The starting design is an 86-residue minibinder that rests its first helix and a later loop against its target, an SCP domain-containing protein from Myxococcota. All structures and effects described here are a model's predictions, plausible but untested by experiment.

Target sequence: MKTMRWWFVAVLLGTAACGDADAGMDGCSDPELEVCQVFALVNEERAAAGLPAYTWNRELGISAQLHADDMVDQSYFSHTSLDGRTFDQRMRDAGYDGGPRGENIALGQRSAEQVMGDWMDSDGHRRNILSSNSNEIGVGFLDNRWVQNFGFADRSGE

Starting binder sequence: MTKEERQAIGRELFAKIVAIVEENFDALRSGKEVTRIVTAGDQIFRVTLNREALENDFVQNGGGVRVTDLAGNPVSIAELLSDDDQ

The two are predicted to dock like this:
């Protein structure tokens, strides 16, 4: 009963429209969630590099989380889903209306610090994190699968 | 072998490779290679892993996973999982 806190249930049930303002405007609100810790560490790395912070995007978060879930549920590890979709198709299927820019994945790391360290030590993954061609991010995590989805959208007229 | 049987072998192999990475996470992350003999269906594979398997796609070149049969011939996980009937 109380081992399942409100936020856990609301996140699972709120994928529709609940929390749009918070998720879309100020990023992750729960510092205990691994995805929020990754988001914070990404923006620490960007600040250290003199780059603007990424903005959390709800649809990128959904896309990343669904891929992490699927990789756990079906016991695989790939940028290509078993149904053949690539990260850009998954992002579009989640309703992302910006331009897809990239994806990082990881398997086995036990903390946000560990996975960020490993990604930053890899040239390709670091380029996604420090890209000047992206401004939006979503992060997914389940069990031991980590996913970052990167995109670009001009939100200045919103 | 039918497409369904091939794909079942591919999924079983993939799941076992994931389990080997999980079991050997610290060794792989430290830069050690891990080699295991893996069965899937009625087939036997040799799987060699390095630390790239912790952050790179298993099915792509340079992804840190190398699969062969016992004679050393390369095996493609992507081809095992393919919807292609060829």
């Amino acid at each position: 009963m109380k081992t399942m806190r409100w936020w856990f249930v609301a996140v699972l049930l709120g994928t529709a429209a609940c929390g749009d303002a918070d998720a879309g405007m100020d990023g992750c609100s729960d510092p205990e969630l691994e995805v929020c810790q990754v988001f914070a560490l990404v923006n620490e790395e960007r600040a250290a590099a003199g780059l603007p912070a990424y903005t959390w995007n709800r649809e990128l978060g959904i896309s990343a989380q669904l891929h992490a879930d699927d990789m756990v549920d079906q016991s695989y590890f790939s940028h290509t889903s078993l149904d053949g979709r690539t990260f850009d198709q998954r992002m579009r299927d989640a309703g992302y209306d910006g331009g897809p820019r990239g994806e990082n994945i990881a398997l086995g790391q036990r903390s946000a610090e560990q996975v960020m360290g490993d990604w930053m030590d890899s040239d390709g993954h670091r380029r996604n994190i420090l890209s000047s061609n992206s401004n939006e991010i979503g992060v997914g995590f389940l069990d031991n699968r980590w996913v970052q989805n990167f995109g670009f959208a001009d939100r200045s007229g919103e | 072998m039918t497409k369904e049987e091939r794909q079942a072998i591919g999924r079983e192999l993939f799941a076992k490779i994931v389990a080997i990475v999980e079991e050997n996470f610290d060794a792989l992350r430290s830069g050690k290679e891990v080699t295991r003999i893996v069965t899937a269906g009625d087939q036997i594979f040799r799987v060699t892993l390095n630390r790239e398997a912790l952050e790179n796609d298993f099915v792509q070149n340079g992804g840190g996973v190398r699969v062969t049969d016992l004679a050393g011939n390369p095996v493609s996980i992507a081809e095992l999982l393919s919807d292609d009937d060829q």

The binder's helix runs from target Tyr76 and Phe77 past Leu107 to Gln114 and Asp118. Its loop hydrogen-bonds to the target backbone at Phe77, His79 and Leu107. Each mutant changes the parent sequence, meaning the best binder so far.

## Mutant 1: Asp57→Tyr

Asp57, in the binder's loop, lies against target Ser78 and His79, hydrogen-bonding to the serine and to the histidine's backbone. Owing to Asp57→Tyr, the complex is predicted to weaken greatly. The mutant cannot be placed reliably on the target, perhaps because a bulky ring does not fit this polar site. Asp57 stays.

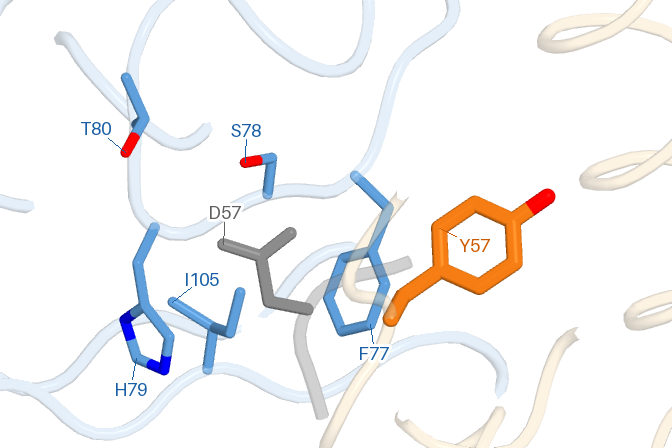
Asp57→Tyr near target Ser78 and His79, with the old side chain gray, the new one orange and target residues blue. In every panel, a dashed line is a polar contact in that particular model; a bond that most other predictions lack is treated as absent in the text.

## Mutant 2: Asp57→Gln

The same aspartate, bonded to target Ser78 and His79, now becomes a longer, neutral glutamine. The model reports impaired binding. Glutamine makes the same contacts, so these do not explain the loss, though aspartate's shorter reach or its charge may matter. The change is dropped.

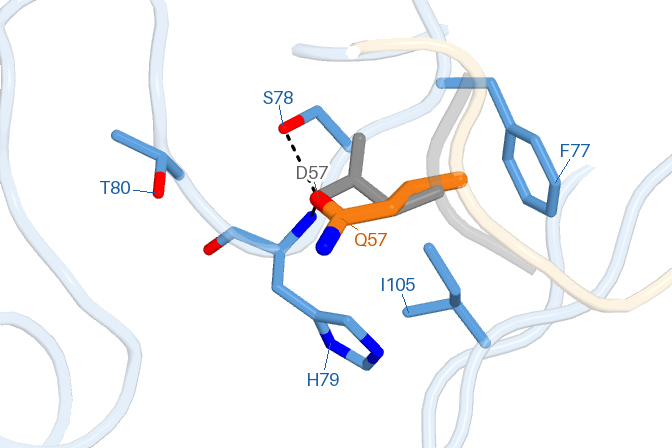
Asp57→Gln near target Ser78, His79 and Thr80.

## Mutant 3: Phe25→Met

Phe25, on the binder's helix, covers target Gly108, Gln109, Arg110 and Gln114. Computed binding for Phe25→Met is far weaker. No dependable bound arrangement emerges, suggesting that a flexible chain, even a hydrophobic one, cannot replace the flat ring. Phe25 stays.

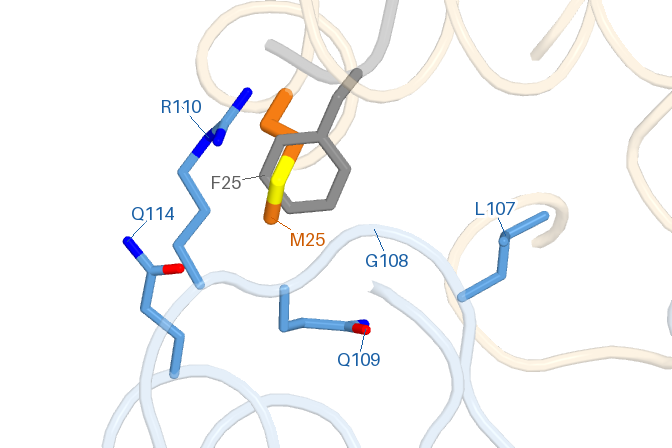
Phe25→Met beside target Gly108, Gln109, Arg110 and Gln114.

## Mutant 4: Phe14→Thr

Earlier in the helix, binder Phe14 leans on target Tyr76 and Phe77. With threonine here, predicted binding is stronger than that of the parent sequence.

Thr14 touches only Tyr76. In the binder's loop, Val59 gains contact with target Ser78, while Phe58 loses its backbone bond to target Phe77 and its contact with Leu107. The gain is not obvious from these contacts, but removing the phenyl ring may let the loop settle differently. Thr14 is carried forward.

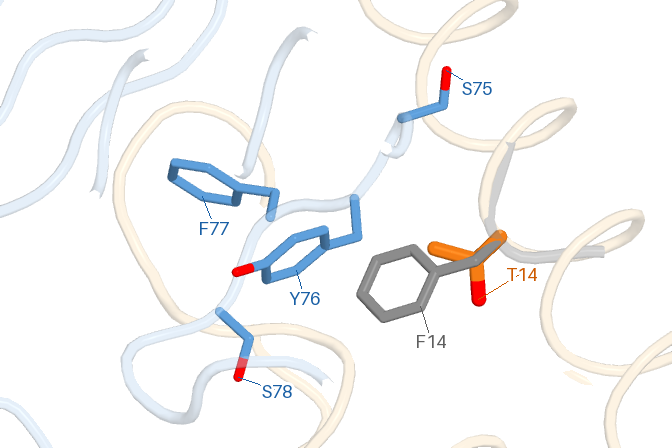
Phe14→Thr beside target Tyr76 and Phe77.

## Mutant 5: Arg51→Leu and Leu54→Val

In the binder's loop, Arg51 forms a salt bridge with target Asp118, and the backbone of Leu54 hydrogen-bonds to target Leu107 and Gln109. The double mutant is expected to lose a great deal of affinity. Val54 preserves the backbone bonds, but Leu51 finds no lasting partner. The missing salt bridge is a likely cause, although the smaller valine could contribute. Neither change is kept.

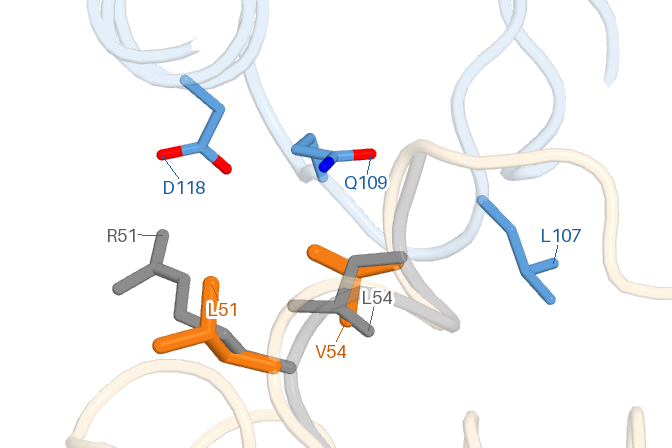
Arg51→Leu and Leu54→Val with target Leu107, Gln109 and Asp118.

## Mutant 6: Phe25→Glu

Glutamate replaces the binder ring that lies over target Gly108 to Arg110 and Gln114. Against the parent sequence, this mutant loses heavily on predicted affinity. As with methionine, the model finds no trustworthy placement. Any attraction to target Arg110 apparently cannot make up for the ring's broad surface, and Phe25 remains.

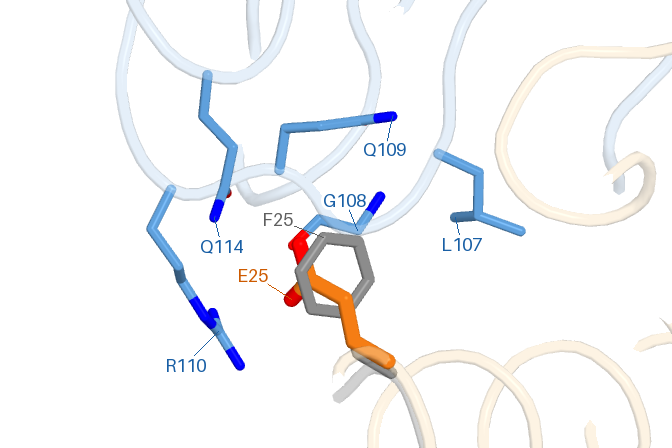
Phe25→Glu beside target Gln109, Arg110 and Gln114.

## Mutant 7: Arg29→Lys

Arg29, on the binder's helix, presses against target Gln114 and Asp118 and forms a salt bridge with the latter. With the change to lysine, the modelled complex weakens. Lys29 retains the bridge and the Gln114 contact but no longer packs against Asp118, so arginine's flat guanidinium group probably offers something beyond charge. Arg29 stays.

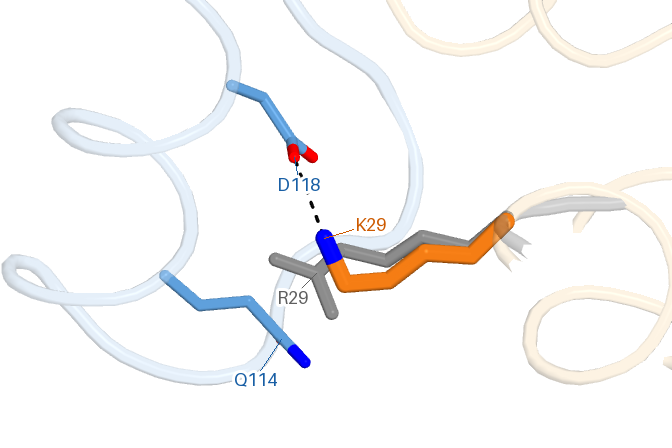
Arg29→Lys with target Gln114 and Asp118.

## Mutant 8: Thr14→His and Ala15→Gln

On the binder's helix, Thr14 touches target Tyr76, and Ala15 only grazes target Ser75. The model reports essentially unaltered binding for this pair.

His14 keeps the Tyr76 contact and hydrogen-bonds to the backbone of target Phe77. Gln15 meets Ser75 and bonds to the backbone of target Gln74. Binder Glu55 and Phe58 gain contact with target Ala106 and Leu107 respectively, while binder Val59 leaves Ser78. The new hydrogen bonds may merely repay the cost of stripping water from polar groups. The parent sequence stands.

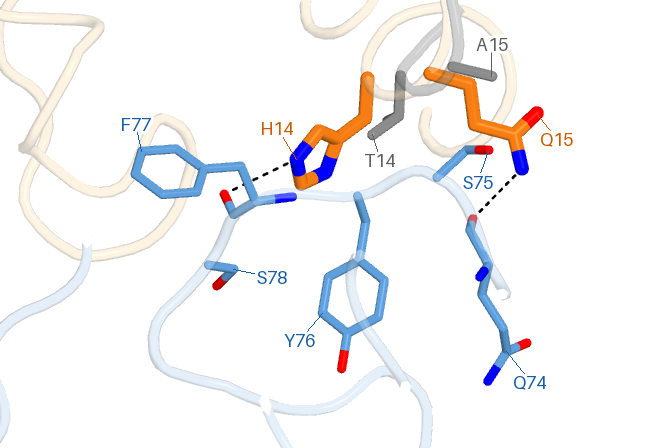
Thr14→His and Ala15→Gln along target Gln74 to Ser78.

## Mutant 9: Leu54→Ile and Glu55→Tyr

Binder Leu54 bonds through its backbone to target Leu107 and Gln109. Its neighbour Glu55 touches target His125, bonds to it through the backbone, and sits near target Asp118. Computed binding for the double mutant is tighter.

The backbone bonds persist, and Tyr55 spreads over target Ala106, Asp118, Ser122 and His125. It plausibly helps by adding packing and removing repulsion between two acidic side chains, but its effect cannot be separated from that of Ile54. Both changes join the parent sequence.

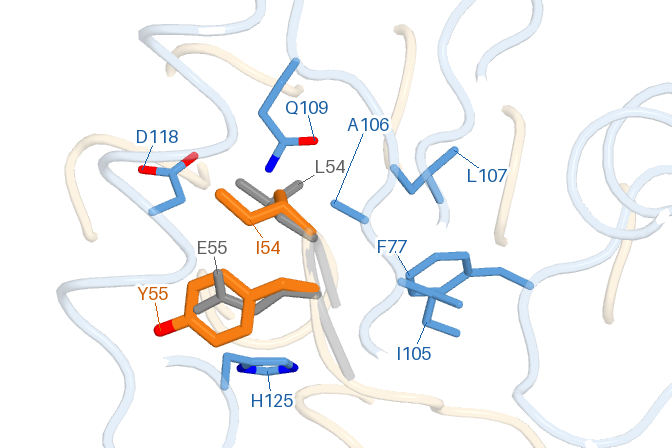
Leu54→Ile and Glu55→Tyr among target Ala106, Leu107, Gln109, Asp118 and His125.

## Mutant 10: Val59→Thr

Val59, in the binder's loop, rests on target Ser78. With the similarly shaped threonine, binding is predicted to be stronger than the parent sequence's.

Thr59 only brushes Ser78, and binder Phe58 regains its backbone bond to target Phe77. Binder Val18 and Gln60 lose contact with target Leu107 and Thr80 respectively. A more polar residue may let the loop align better with the target backbone. Thr59 is carried forward.

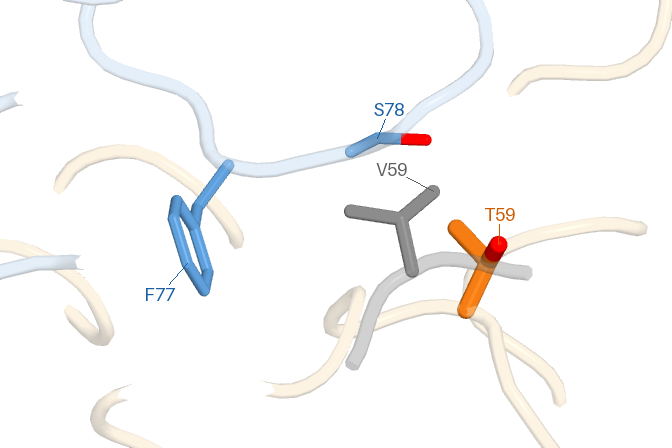
Val59→Thr beside target Phe77 and Ser78.

## Mutant 11: Ile54→Phe

An aromatic ring replaces binder Ile54, whose backbone bonds to target Leu107 and Gln109. This mutant is predicted to lose affinity sharply. The Leu107 bond survives, but the Gln109 bond goes, and binder Arg29 stops packing against target Asp118. The ring probably crowds its surroundings. Ile54 stays.

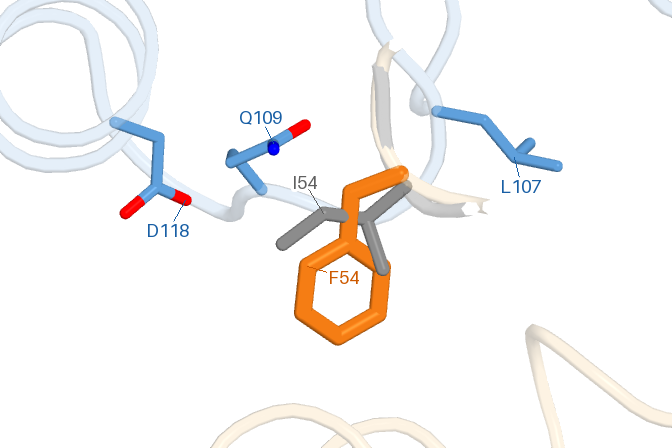
Ile54→Phe with target Leu107, Gln109 and Asp118.

## Mutant 12: Glu22→Arg

Glu22, on the binder's helix, touches and hydrogen-bonds to target Asn144 and forms a salt bridge with target Arg145. Against the parent sequence, the charge reversal roughly ties on predicted affinity. Arg22 gives up those contacts and pairs with target Asp143, apparently an even trade on a patch that offers both charges. Glu22 is retained.

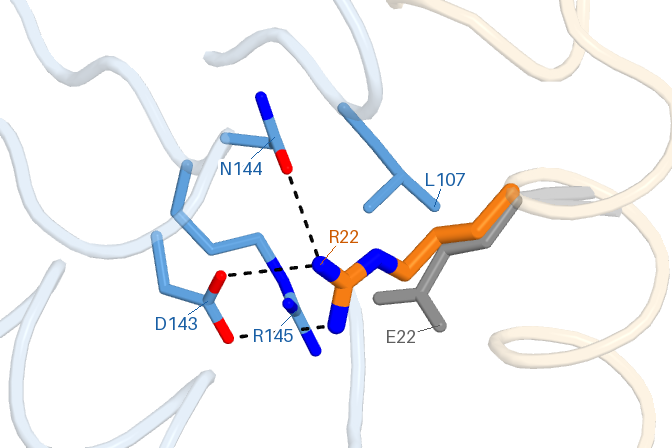
Glu22→Arg near target Asp143, Asn144 and Arg145.

## Mutant 13: Arg11→Tyr and Ile54→Ala

Arg11, on the binder's helix, scarcely reaches target Leu82, while binder Ile54 makes its backbone bonds to target Leu107 and Gln109. Owing to the two changes, the complex is expected to weaken.

Tyr11 now sits against Leu82, and Ala54 keeps the backbone bonds. However, binder Phe25, Arg29 and Tyr55 lose packing against target Gln114, Asp118 and His125 respectively. Alanine may be too small to support these side chains, though neither change is tested alone. Both are dropped.

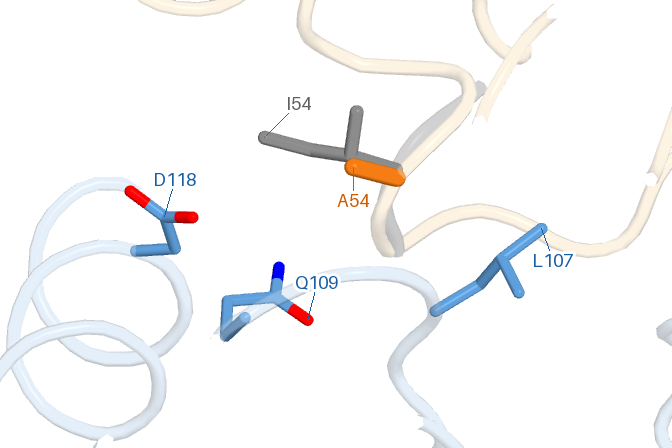
Ile54→Ala with target Leu107, Gln109 and Asp118.

## Mutant 14: Ile54→Tyr

Binder Ile54, with its backbone bonds to target Leu107 and Gln109, now becomes tyrosine. The model reports impaired binding. Tyr54 keeps those bonds and reaches target Asp118, but that aspartate loses its packing with binder Arg29 and its salt bridge with binder Arg51. The ring seems to displace more useful partners, and Ile54 remains.

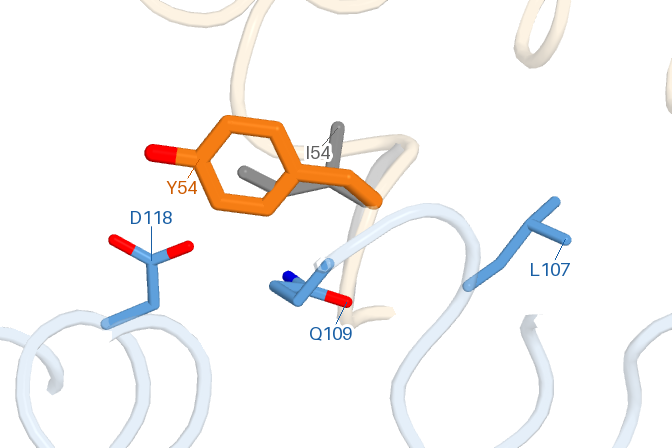
Ile54→Tyr with target Leu107, Gln109 and Asp118.

## Mutant 15: Arg29→Tyr

Binder Arg29 lies against target Gln114 and pairs with the charge of target Asp118. Computed binding with tyrosine here is weaker. Tyr29 touches only Gln114, which, together with the lysine result, suggests that both charge and packing matter at Asp118. Arg29 stays.

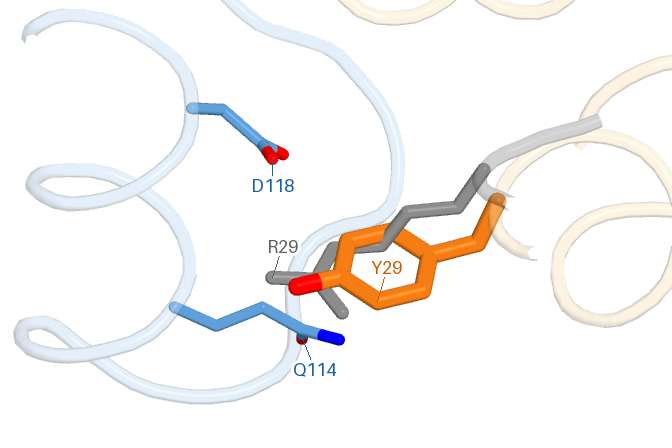
Arg29→Tyr with target Gln114 and Asp118.

## What the target wants

The best design is mutant 10, which carries Phe14→Thr, Leu54→Ile, Glu55→Tyr and Val59→Thr. Its interface is modelled with confidence, and it is predicted to bind far better than the starting design.

Final binder sequence: MTKEERQAIGRELTAKIVAIVEENFDALRSGKEVTRIVTAGDQIFRVTLNREAIYNDFTQNGGGVRVTDLAGNPVSIAELLSDDDQ

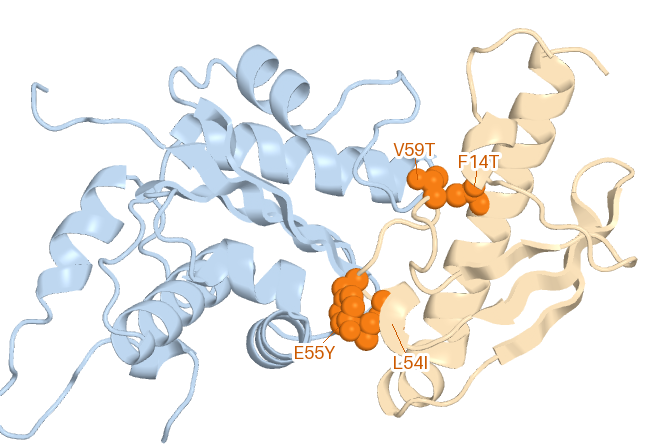
The final complex, with the target pale blue, the binder pale orange and side chains that differ from the start as orange spheres.

On the binder's helix, the predictions favor phenylalanine at 25, lying over target Gly108 and Gln109, and arginine at 29, facing target Asp118. Threonine is preferred to phenylalanine at 14, while position 22 accepts either glutamate or arginine.

In the binder's loop, they favor backbone pairing from positions 54 and 58 to target Leu107 and Phe77, a short acidic aspartate at 57, and a small polar threonine at 59. A medium-sized aliphatic isoleucine at 54 and an aromatic tyrosine at 55 are favored as a pair, and Arg51 is probably worth keeping as another partner for target Asp118.

The predictions argue against removing the binder's ring at 25, enlarging residue 57, or putting an aromatic side chain at 54, and less certainly against shrinking 54. They also discourage gaining a new contact at the expense of the arginines that hold target Asp118.